Changing an antibody against IscX

The target is the Fe-S cluster assembly protein IscX from Anaerolineae, possibly one domain of it: MSHQPDCEPLTWEGTHALALALHEAHPQVNLDEVSLEQLRQWVLALPCFVDDPALAHEGLLMAVLREWLEIVLEEAVSR

The starting antibody Fv, with each chain numbered sequentially: VH: QVQLLESGAELARPGASVKLSCKASGYTFTGDSMQWVRQRPGQGLEWIGAIDPKNGNPRYSQKFKGKATLTADTSSSTASMQLSSLASEDSAVYYCARSNLMVTYWGQGTSVTVSS VL: DIQMTQSPSSLSASLGGKVTITCKANQDIYAFLAWYQHKPGKGPRLLIYYNFNLQSGISSRFSGSGSGRDYSFSISNLEPEDAATYYCLQSSSRVRTFGGGTKLEIK

The two are predicted to dock like this:
């Protein structure tokens, strides 16, 4: 029942892949304004996310946010 | 280049209110939060709060709820902080700072003196 | 709000020496900690973000370490320009918290 071609599965353990997907979906993000609940909602809304929502604890969400910060900072340097 | 132009020094009496402004240039004002920090004489830095200029939503440290009110005007790229019910303990230098999870640029500070 | 306990509150050290300053949080902050240098009449200067990353243009004499709730900041090969007050700032919460500061004097 999938009609999502070119869609690599996203899981909590793939924090860098999650961060890349989040940045693609929210390219103008201000990370100061992202709560952990907002981050959780955004991850669960990603089309290719296939992991158990109940596994999302604070440590995992903070790891995703950390990866996302690194993407934003690398983008700022390369500009 | 990024510039944060803070309003001039304020002299106020106890019980009064003042409004400090921070005009931003050199970056997309709505892309980063504006944070506010103070330093009382002989004391350390205190984080007051931040505002998301995109939607005008502020947040505050518990100590400054009811004391500080943050606003942002995107048409003028200006963030403002109103300090109410001023007391001598509110005499300090107040900074605005541009941030996206880390503070990347600071204003030079605005002095507020509260005297009876 | 997250509480940050910074120590020592002041210290004095010799040129060429090394100092270490600590910050302890009352909960995990997941390495979302920055270190700032502040000199009178100037705005604070970011030295280290996310615990161990040097900001562009900052000497590698500055370093950060730690994890969980316990973080350290060090300055090696002390120079006269290092005389300043240093602060940690946690950003794991949307409500940020500074440590109390450490005034460094160079004798």
């Amino acid at each position: 029942m999938s009609h999502q071609p070119d869609c690599e599965p996203l899981t909590w353990e793939g924090t860098h892949a999650l961060a890349l997907a989040l940045h693609e979906a929210h390219p103008q993000v201000n990370l100061d304004e992202v709560s952990l609940e907002q981050l959780r909602q955004w991850v669960l809304a990603l089309p290719c996310f296939v992991d158990d929502p109940a596994l999302a604890h604070e440590g995992l969400l903070m790891a995703v946010l950390r990866e996302w910060l690194e993407i934003v900072l690398e983008e700022a340097v390369s500009r | 280049q990024v510039q944060l132009l803070e309003s001039g020094a304020e002299l106020a009496r106890p019980g009064a209110s003042v409004k400090l402004s921070c005009k931003a240039s050199g970056y997309t004002f709505t892309g980063d939060s504006m944070q506010w920090v103070r330093q009382r004489p002989g004391q350390g830095l205190e984080w007051i709060g931040a505002i998301d200029p995109k939607n005008g939503n502020p947040r505050y440290s518990q100590k400054f709820k009811g004391k500080a009110t943050l606003t942002a005007d995107t048409s003028s790229s200006t963030a403002s902080m109103q300090l109410s019910s001023l007391a001598s303990e509110d005499s300090a230098v107040y900074y605005c700072a541009r941030s996206n999870l880390m503070v990347t640029y600071w204003g030079q500070g605005t002095s507020v003196t509260v005297s009876s | 709000d997250i509480q940050m306990t910074q120590s020592p509150s002041s210290l004095s050290a010799s040129l060429g020496g090394k100092v270490t300053i600590t910050c302890k949080a009352n909960q995990d902050i997941y390495a979302f900690l920055a270190w700032y240098q502040h000199k009178p009449g100037k705005g604070p200067r970011l030295l280290i973000y996310y615990n161990f990353n040097l900001q562009s243009g900052i000497s590698s004499r500055f370093s950060g370490s730690g994890s969980g709730r316990d973080y350290s900041f060090s300055i090696s090969n002390l120079e006269p320009e290092d005389a300043a007050t240093y602060y940690c700032l946690q950003s794991s919460s949307r409500v940020r918290t500074f440590g109390g500061g450490t005034k460094l004097e160079i004798k």

All structures and effects on binding here are a prediction model's presumably reasonable guesses, and none has been measured.

Problem. VL Tyr50, in CDR-L2, lies against the target's Arg66 and hydrogen-bonds to it. What does VL Tyr50Asp do?

Solution. Predicted binding is far weaker, and the model cannot place the variant reliably. Aspartate might seem a natural partner for arginine, but it gives up the ring's broad surface and adds negative charge near the target's Glu70. Either could outweigh a possible salt bridge. Tyr50 stays.

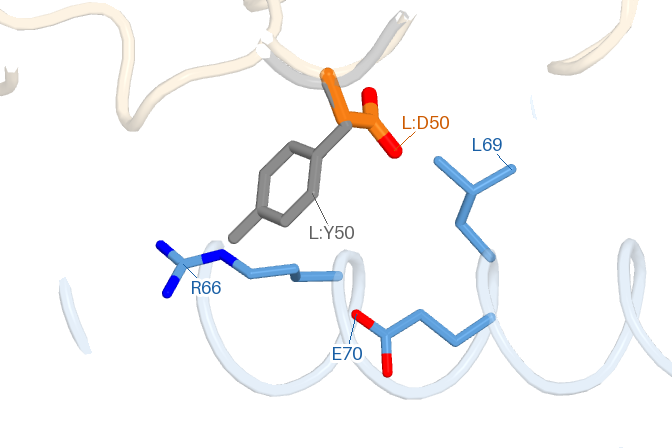
VL Tyr50Asp overlaid on the earlier pose near target Arg66, Leu69 and Glu70, with the old side chain gray, the new one orange and the target's residues blue. These views use one predicted model apiece and draw its polar contacts as dashes; the description keeps to bonds found in a majority of the models.

Problem. VH Asn100, in CDR-H3, rests on target Asn30 and hydrogen-bonds to the backbone of target Leu31. How does VH Asn100Val fare?

Solution. Predicted affinity increases, making this the best design so far. Valine itself only grazes target Asp32, but neighboring VH Leu101 gains target Val72 and Leu73, while VL Tyr50 gains target Leu69 and loses its hydrogen bond to Arg66. Giving up a polar anchor may let the loop settle against the target's hydrophobic helix face.

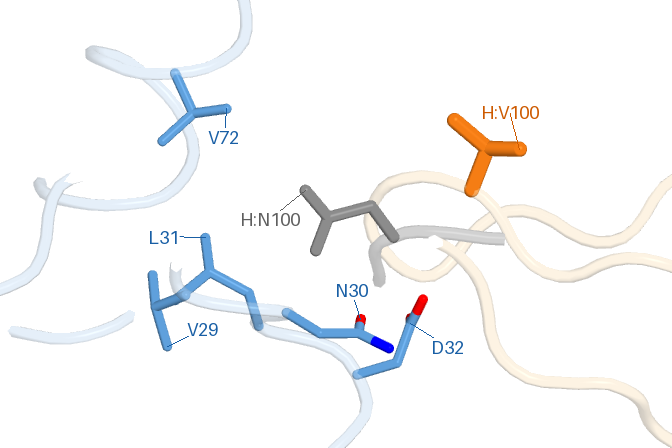
VH Asn100Val with target Asn30, Leu31, Asp32 and Val72.

Problem. VL Phe32, in CDR-L1, sits against target Met62, Leu65, Arg66 and Leu69. What follows from the larger ring of VL Phe32Trp?

Solution. The change is computed to be unfavorable, and the pose becomes uncertain. Phenylalanine probably fits this stretch of helix closely, leaving little room for an indole. It is retained.

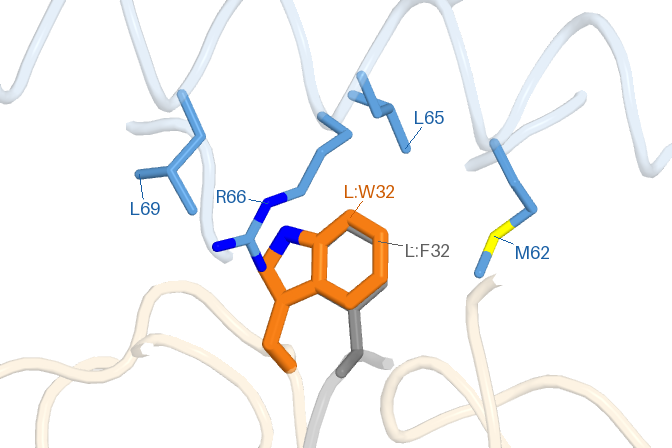
VL Phe32Trp with target Met62, Leu65, Arg66 and Leu69.

Problem. VH Asp52 touches the like-charged target Glu33, VH Leu101 contacts target Leu69, Val72 and Leu73, and VL Tyr30 covers target Glu58, Gly59 and Met62. What about VH Asp52Asn + VH Leu101Trp + VL Tyr30Leu?

Solution. Predicted affinity decreases sharply, no dependable pose emerges, and the variant is dropped. Any relief of charge repulsion may be overwhelmed by crowding at VH 101 or loss of the ring at VL 30, but these effects cannot be separated.

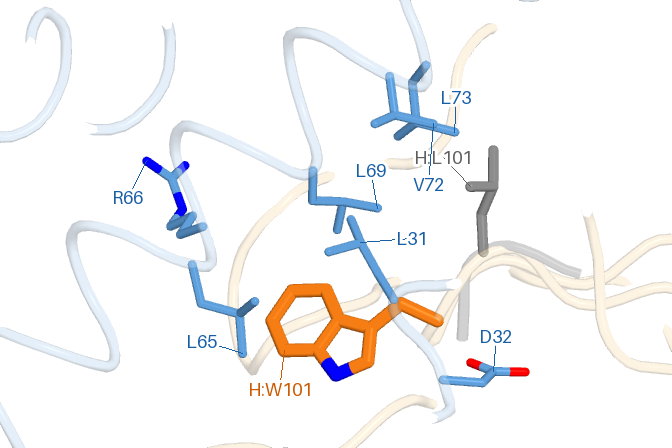
VH Leu101Trp with target residues including Leu31, Leu69, Val72 and Leu73.

Problem. Consider VL Tyr30 alone, lying over target Glu58, Gly59 and Met62. What happens with VL Tyr30Asn?

Solution. Binding is predicted to be much weaker, with no trustworthy pose, so the change is discarded. Glycine leaves a flat spot on a helix, which a ring can cover while also reaching the methionine. A short amide probably cannot do both.

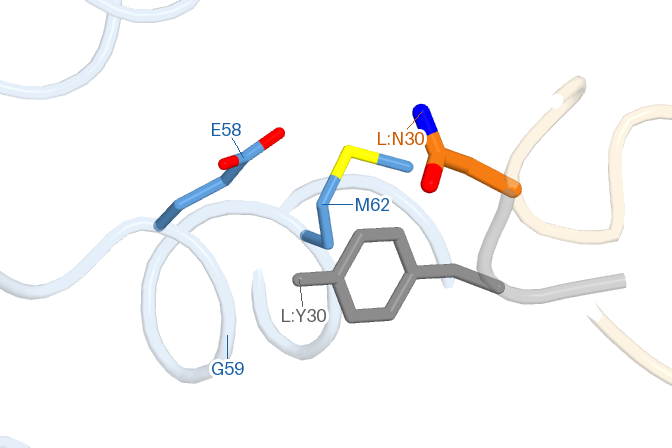
VL Tyr30Asn with target Glu58, Gly59 and Met62.

Problem. VL Tyr30His puts a different ring at the position facing target Glu58, Gly59 and Met62. How does it compare with tyrosine?

Solution. It is computed to be strongly unfavorable, and the complex is again uncertain. Histidine is smaller and more polar, which suggests that this patch needs tyrosine's reach and nonpolar area. Tyr30 remains.

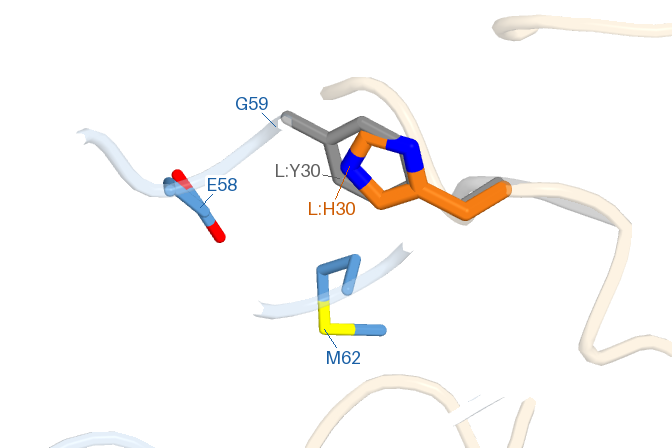
VL Tyr30His overlaid on the earlier pose beside target Glu58, Gly59 and Met62.

Problem. VH Ser33, in CDR-H1, hydrogen-bonds to Asn30 and Glu33 in a target loop. What is the effect of VH Ser33Phe?

Solution. Predicted binding weakens greatly and the model finds no convincing pose. Phenylalanine lacks the hydroxyl and probably crowds a tight polar site. Serine is kept.

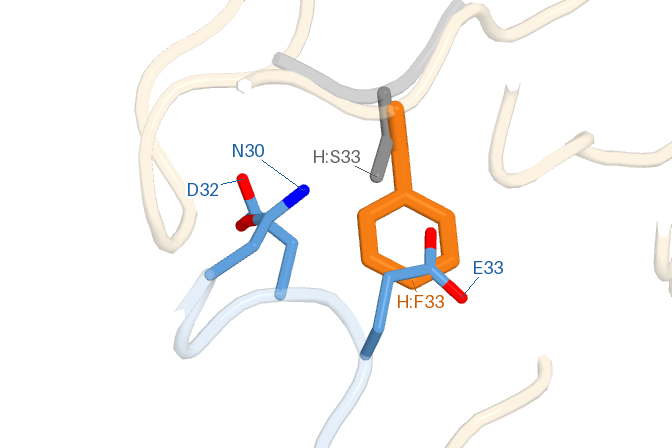
VH Ser33Phe overlaid on the earlier pose near target Asn30, Asp32 and Glu33.

Problem. VH Gly31 and VH Asp32 only brush target Asn30, and VL Asn53 has no lasting target contact. What comes of VH Gly31Ser + VH Asp32Tyr + VL Asn53Arg?

Solution. Predicted affinity decreases steeply, without a reliable pose, and the variant is set aside. The sparse original contacts do not explain this, and no single change can be blamed.

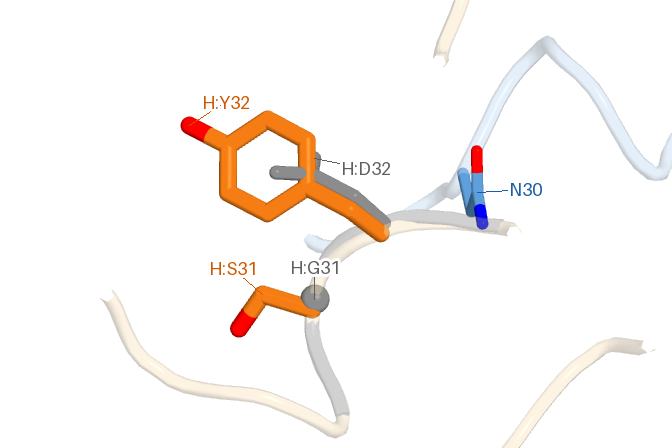
VH Gly31Ser + VH Asp32Tyr overlaid on the earlier pose near target Asn30.

Problem. VH Ser33 bonds to target Asn30 and Glu33, VH Leu101 meets target Leu69, Val72 and Leu73, and VL Phe32 meets target Met62, Leu65, Arg66 and Leu69. How does VH Ser33His + VH Leu101Phe + VL Phe32Leu do?

Solution. The combination is computed to be highly unfavorable, leaves the pose unresolved and is not kept. Two side chains grow into rings while a third loses its ring, so crowding and lost packing are both plausible.

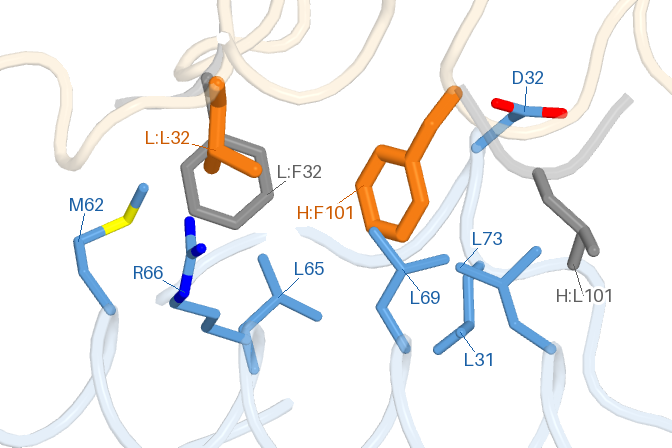
VH Leu101Phe + VL Phe32Leu overlaid on the earlier pose with target residues including Met62, Leu65, Leu69 and Leu73.

Problem. VH Ser99, in CDR-H3, hydrogen-bonds to target Asp32. What happens when VH Ser99Ala removes its hydroxyl?

Solution. Predicted binding is about the same, and serine stays. Alanine makes only faint contact with target Asp32 and the pose moves, with VH Leu101 leaving target Val72 and Leu73 and VL Tyr50 leaving target Leu69. This hydrogen bond appears dispensable, perhaps because VL Arg96 can also pair with that aspartate.

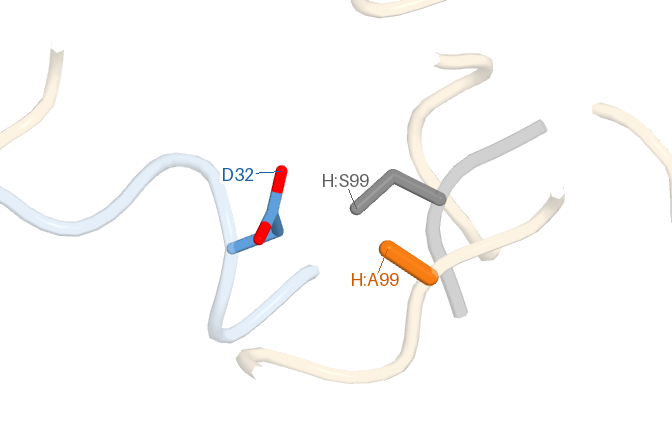
VH Ser99Ala with target Asp32.

Problem. VH Asp32 brushes target Asn30, while VH Thr104 and VL Asn53 make no steady contact with the target. What about VH Asp32Tyr + VH Thr104Phe + VL Asn53Arg?

Solution. Predicted binding is far stronger, and this becomes the best design so far. VL Arg53 forms a salt bridge with target Glu70, VH Tyr32 grazes target Asn30 and Val72, and VH Phe104 has no steady target contact. VH Gln35 gains a hydrogen bond to target Asp32 and VH Val100 reaches target Leu69, though VH Leu101 leaves Val72 and Leu73.

Less negative charge plausibly suits this acidic target. Yet the same tyrosine and arginine fared badly alongside VH Gly31Ser and without Phe104. The phenylalanine might support CDR-H3 indirectly, but the credit belongs to the combination.

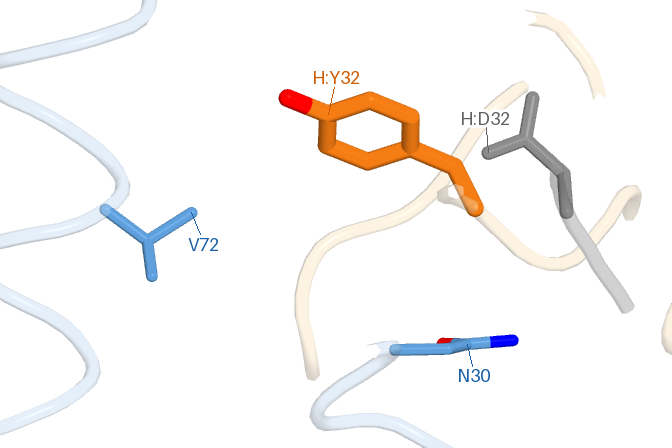
VH Asp32Tyr with target Asn30 and Val72.

Problem. VH Gly31 now skims target Val29 and Asn30. VH Ser33 bonds to target Asn30 and Glu33 and touches Asp32. VH Leu101 contacts target Leu31, Leu65 and Leu69, and its backbone bonds to target Asp32. What does VH Gly31Ser + VH Ser33Thr + VH Leu101Ile do?

Solution. Predicted affinity is essentially unchanged, so the variant is not adopted. Threonine and isoleucine reproduce their predecessors' contacts, probably because they preserve a small hydroxyl group and an aliphatic side chain. Ser31 touches the target only lightly, and its acceptance here argues against blaming it alone for the earlier loss.

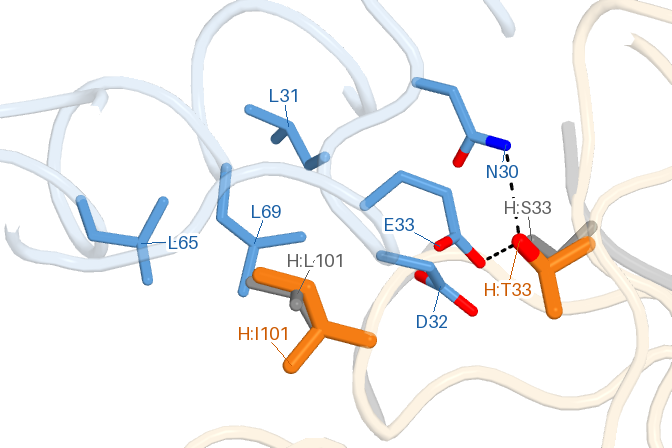
VH Leu101Ile + VH Ser33Thr with target Asn30, Leu31, Asp32, Glu33, Leu65 and Leu69.

Problem. VH Asn55, in CDR-H2, has no persistent target contact. What follows from VH Asn55Ser?

Solution. The change is computed to be neutral and is not carried forward. Serine also stays clear of the target, so although VH Ser33 loses its bond to target Glu33, the swap seems to matter little.

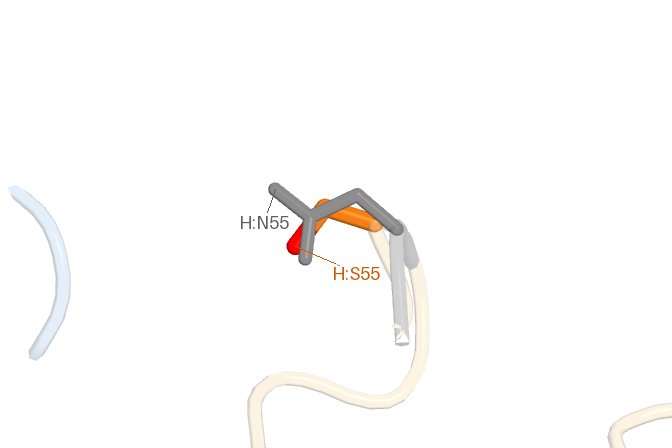
VH Asn55Ser, with no target residue close enough to draw.

Problem. VH Val100 now nestles among target Leu31, Leu69, Val72 and Leu73, VH Met102 touches target Leu69, and VL Arg53 pairs with target Glu70. How does VH Val100Tyr + VH Met102Val + VL Arg53Asn fare?

Solution. Predicted affinity decreases greatly, and the variant is dropped. Tyr100 lies farther along the target helix, on Val72, Leu73 and Ala76, while Val102 only grazes target Leu73. Asn53 cannot keep the salt bridge, and VH Gln35 loses its bond to target Asp32. Displaced packing and lost charge pairing may both contribute.

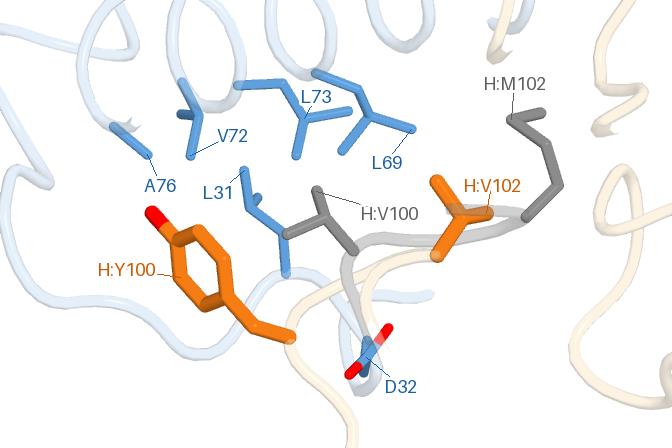
VH Val100Tyr + VH Met102Val with target Leu31, Leu69, Val72, Leu73 and Ala76.

Problem. VH Val100 contacts target Leu31, Leu69, Val72 and Leu73. The framework residue VL Tyr49 bonds to target Glu70 and rests on it and Leu73, while VL Tyr50 leans on target Arg66. What about VH Val100Pro + VL Tyr49Lys + VL Tyr50Leu?

Solution. Binding is predicted to be far weaker, with no credible pose, and none of these changes is kept. Proline may distort CDR-H3, and removing both rings probably strips packing from the helix, though their shares are unknown.

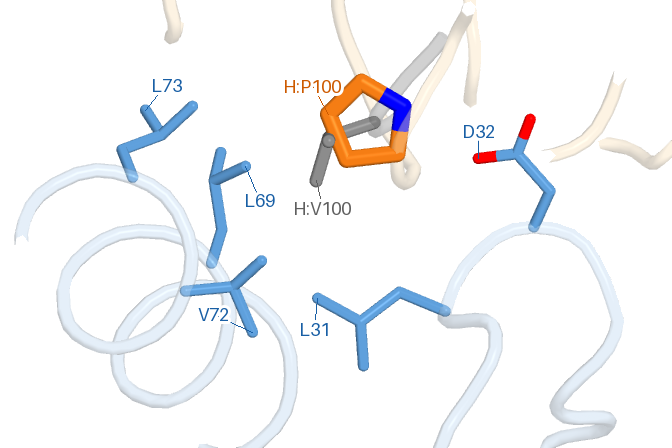
VH Val100Pro overlaid on the earlier pose with target Leu31, Leu69, Val72 and Leu73.

Problem. VH Pro58, in CDR-H2, makes no regular contact with the target. What does VH Pro58Thr do?

Solution. Predicted binding holds about level, and proline stays. Threonine does not engage the target either, suggesting that this position contributes little.

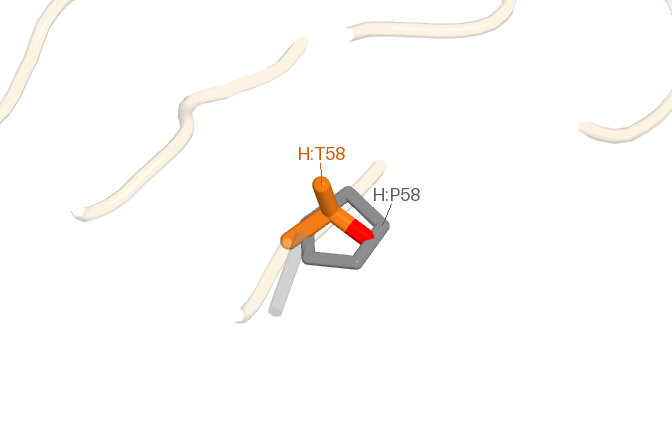
VH Pro58Thr, with no target residue near enough to draw.

The best design overall carries VH Asp32Tyr + VH Asn100Val + VH Thr104Phe + VL Asn53Arg. Its interface is modelled with confidence, and its predicted binding is far stronger than at the start: VH: QVQLLESGAELARPGASVKLSCKASGYTFTGYSMQWVRQRPGQGLEWIGAIDPKNGNPRYSQKFKGKATLTADTSSSTASMQLSSLASEDSAVYYCARSVLMVFYWGQGTSVTVSS VL: DIQMTQSPSSLSASLGGKVTITCKANQDIYAFLAWYQHKPGKGPRLLIYYNFRLQSGISSRFSGSGSGRDYSFSISNLEPEDAATYYCLQSSSRVRTFGGGTKLEIK

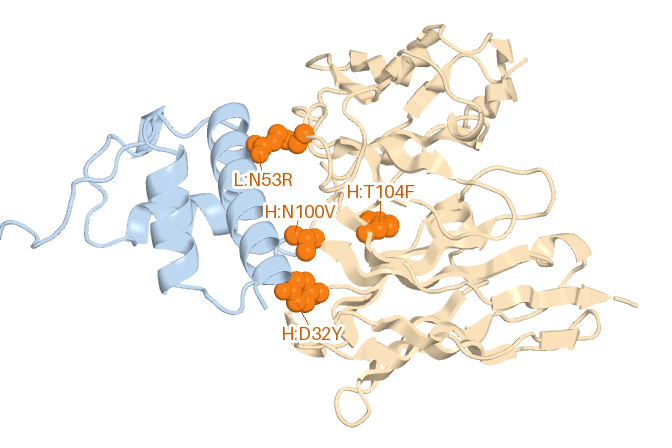
The final complex, with the target pale blue, the binder pale orange and side chains that differ from the start as orange spheres.

Against the target's hydrophobic patch of Leu31, Leu65, Leu69, Val72 and Leu73, the predictions favor moderately sized aliphatic side chains: valine at VH 100 and leucine or isoleucine at VH 101. Along the helix from Glu58 to Glu70, they favor keeping VL Tyr30, Phe32 and Tyr50, with VL Tyr49 and Arg53 meeting Glu70. That arginine is favored as part of a set with VH Tyr32 and Phe104.

At the target's acidic loop, the predictions favor serine or threonine at VH 33. VH Gln35 and VL Arg96 partner target Asp32, and VH Arg59 pairs with target Glu33, though these were never varied. VH 55, 58 and 99 tolerate the small replacements tried. The predictions argue against bulk at VH 33 or VL 32, smaller polar replacements for VL Tyr30 or Tyr50 and, less certainly because they came only in combinations, aromatic rings at VH 100 and 101.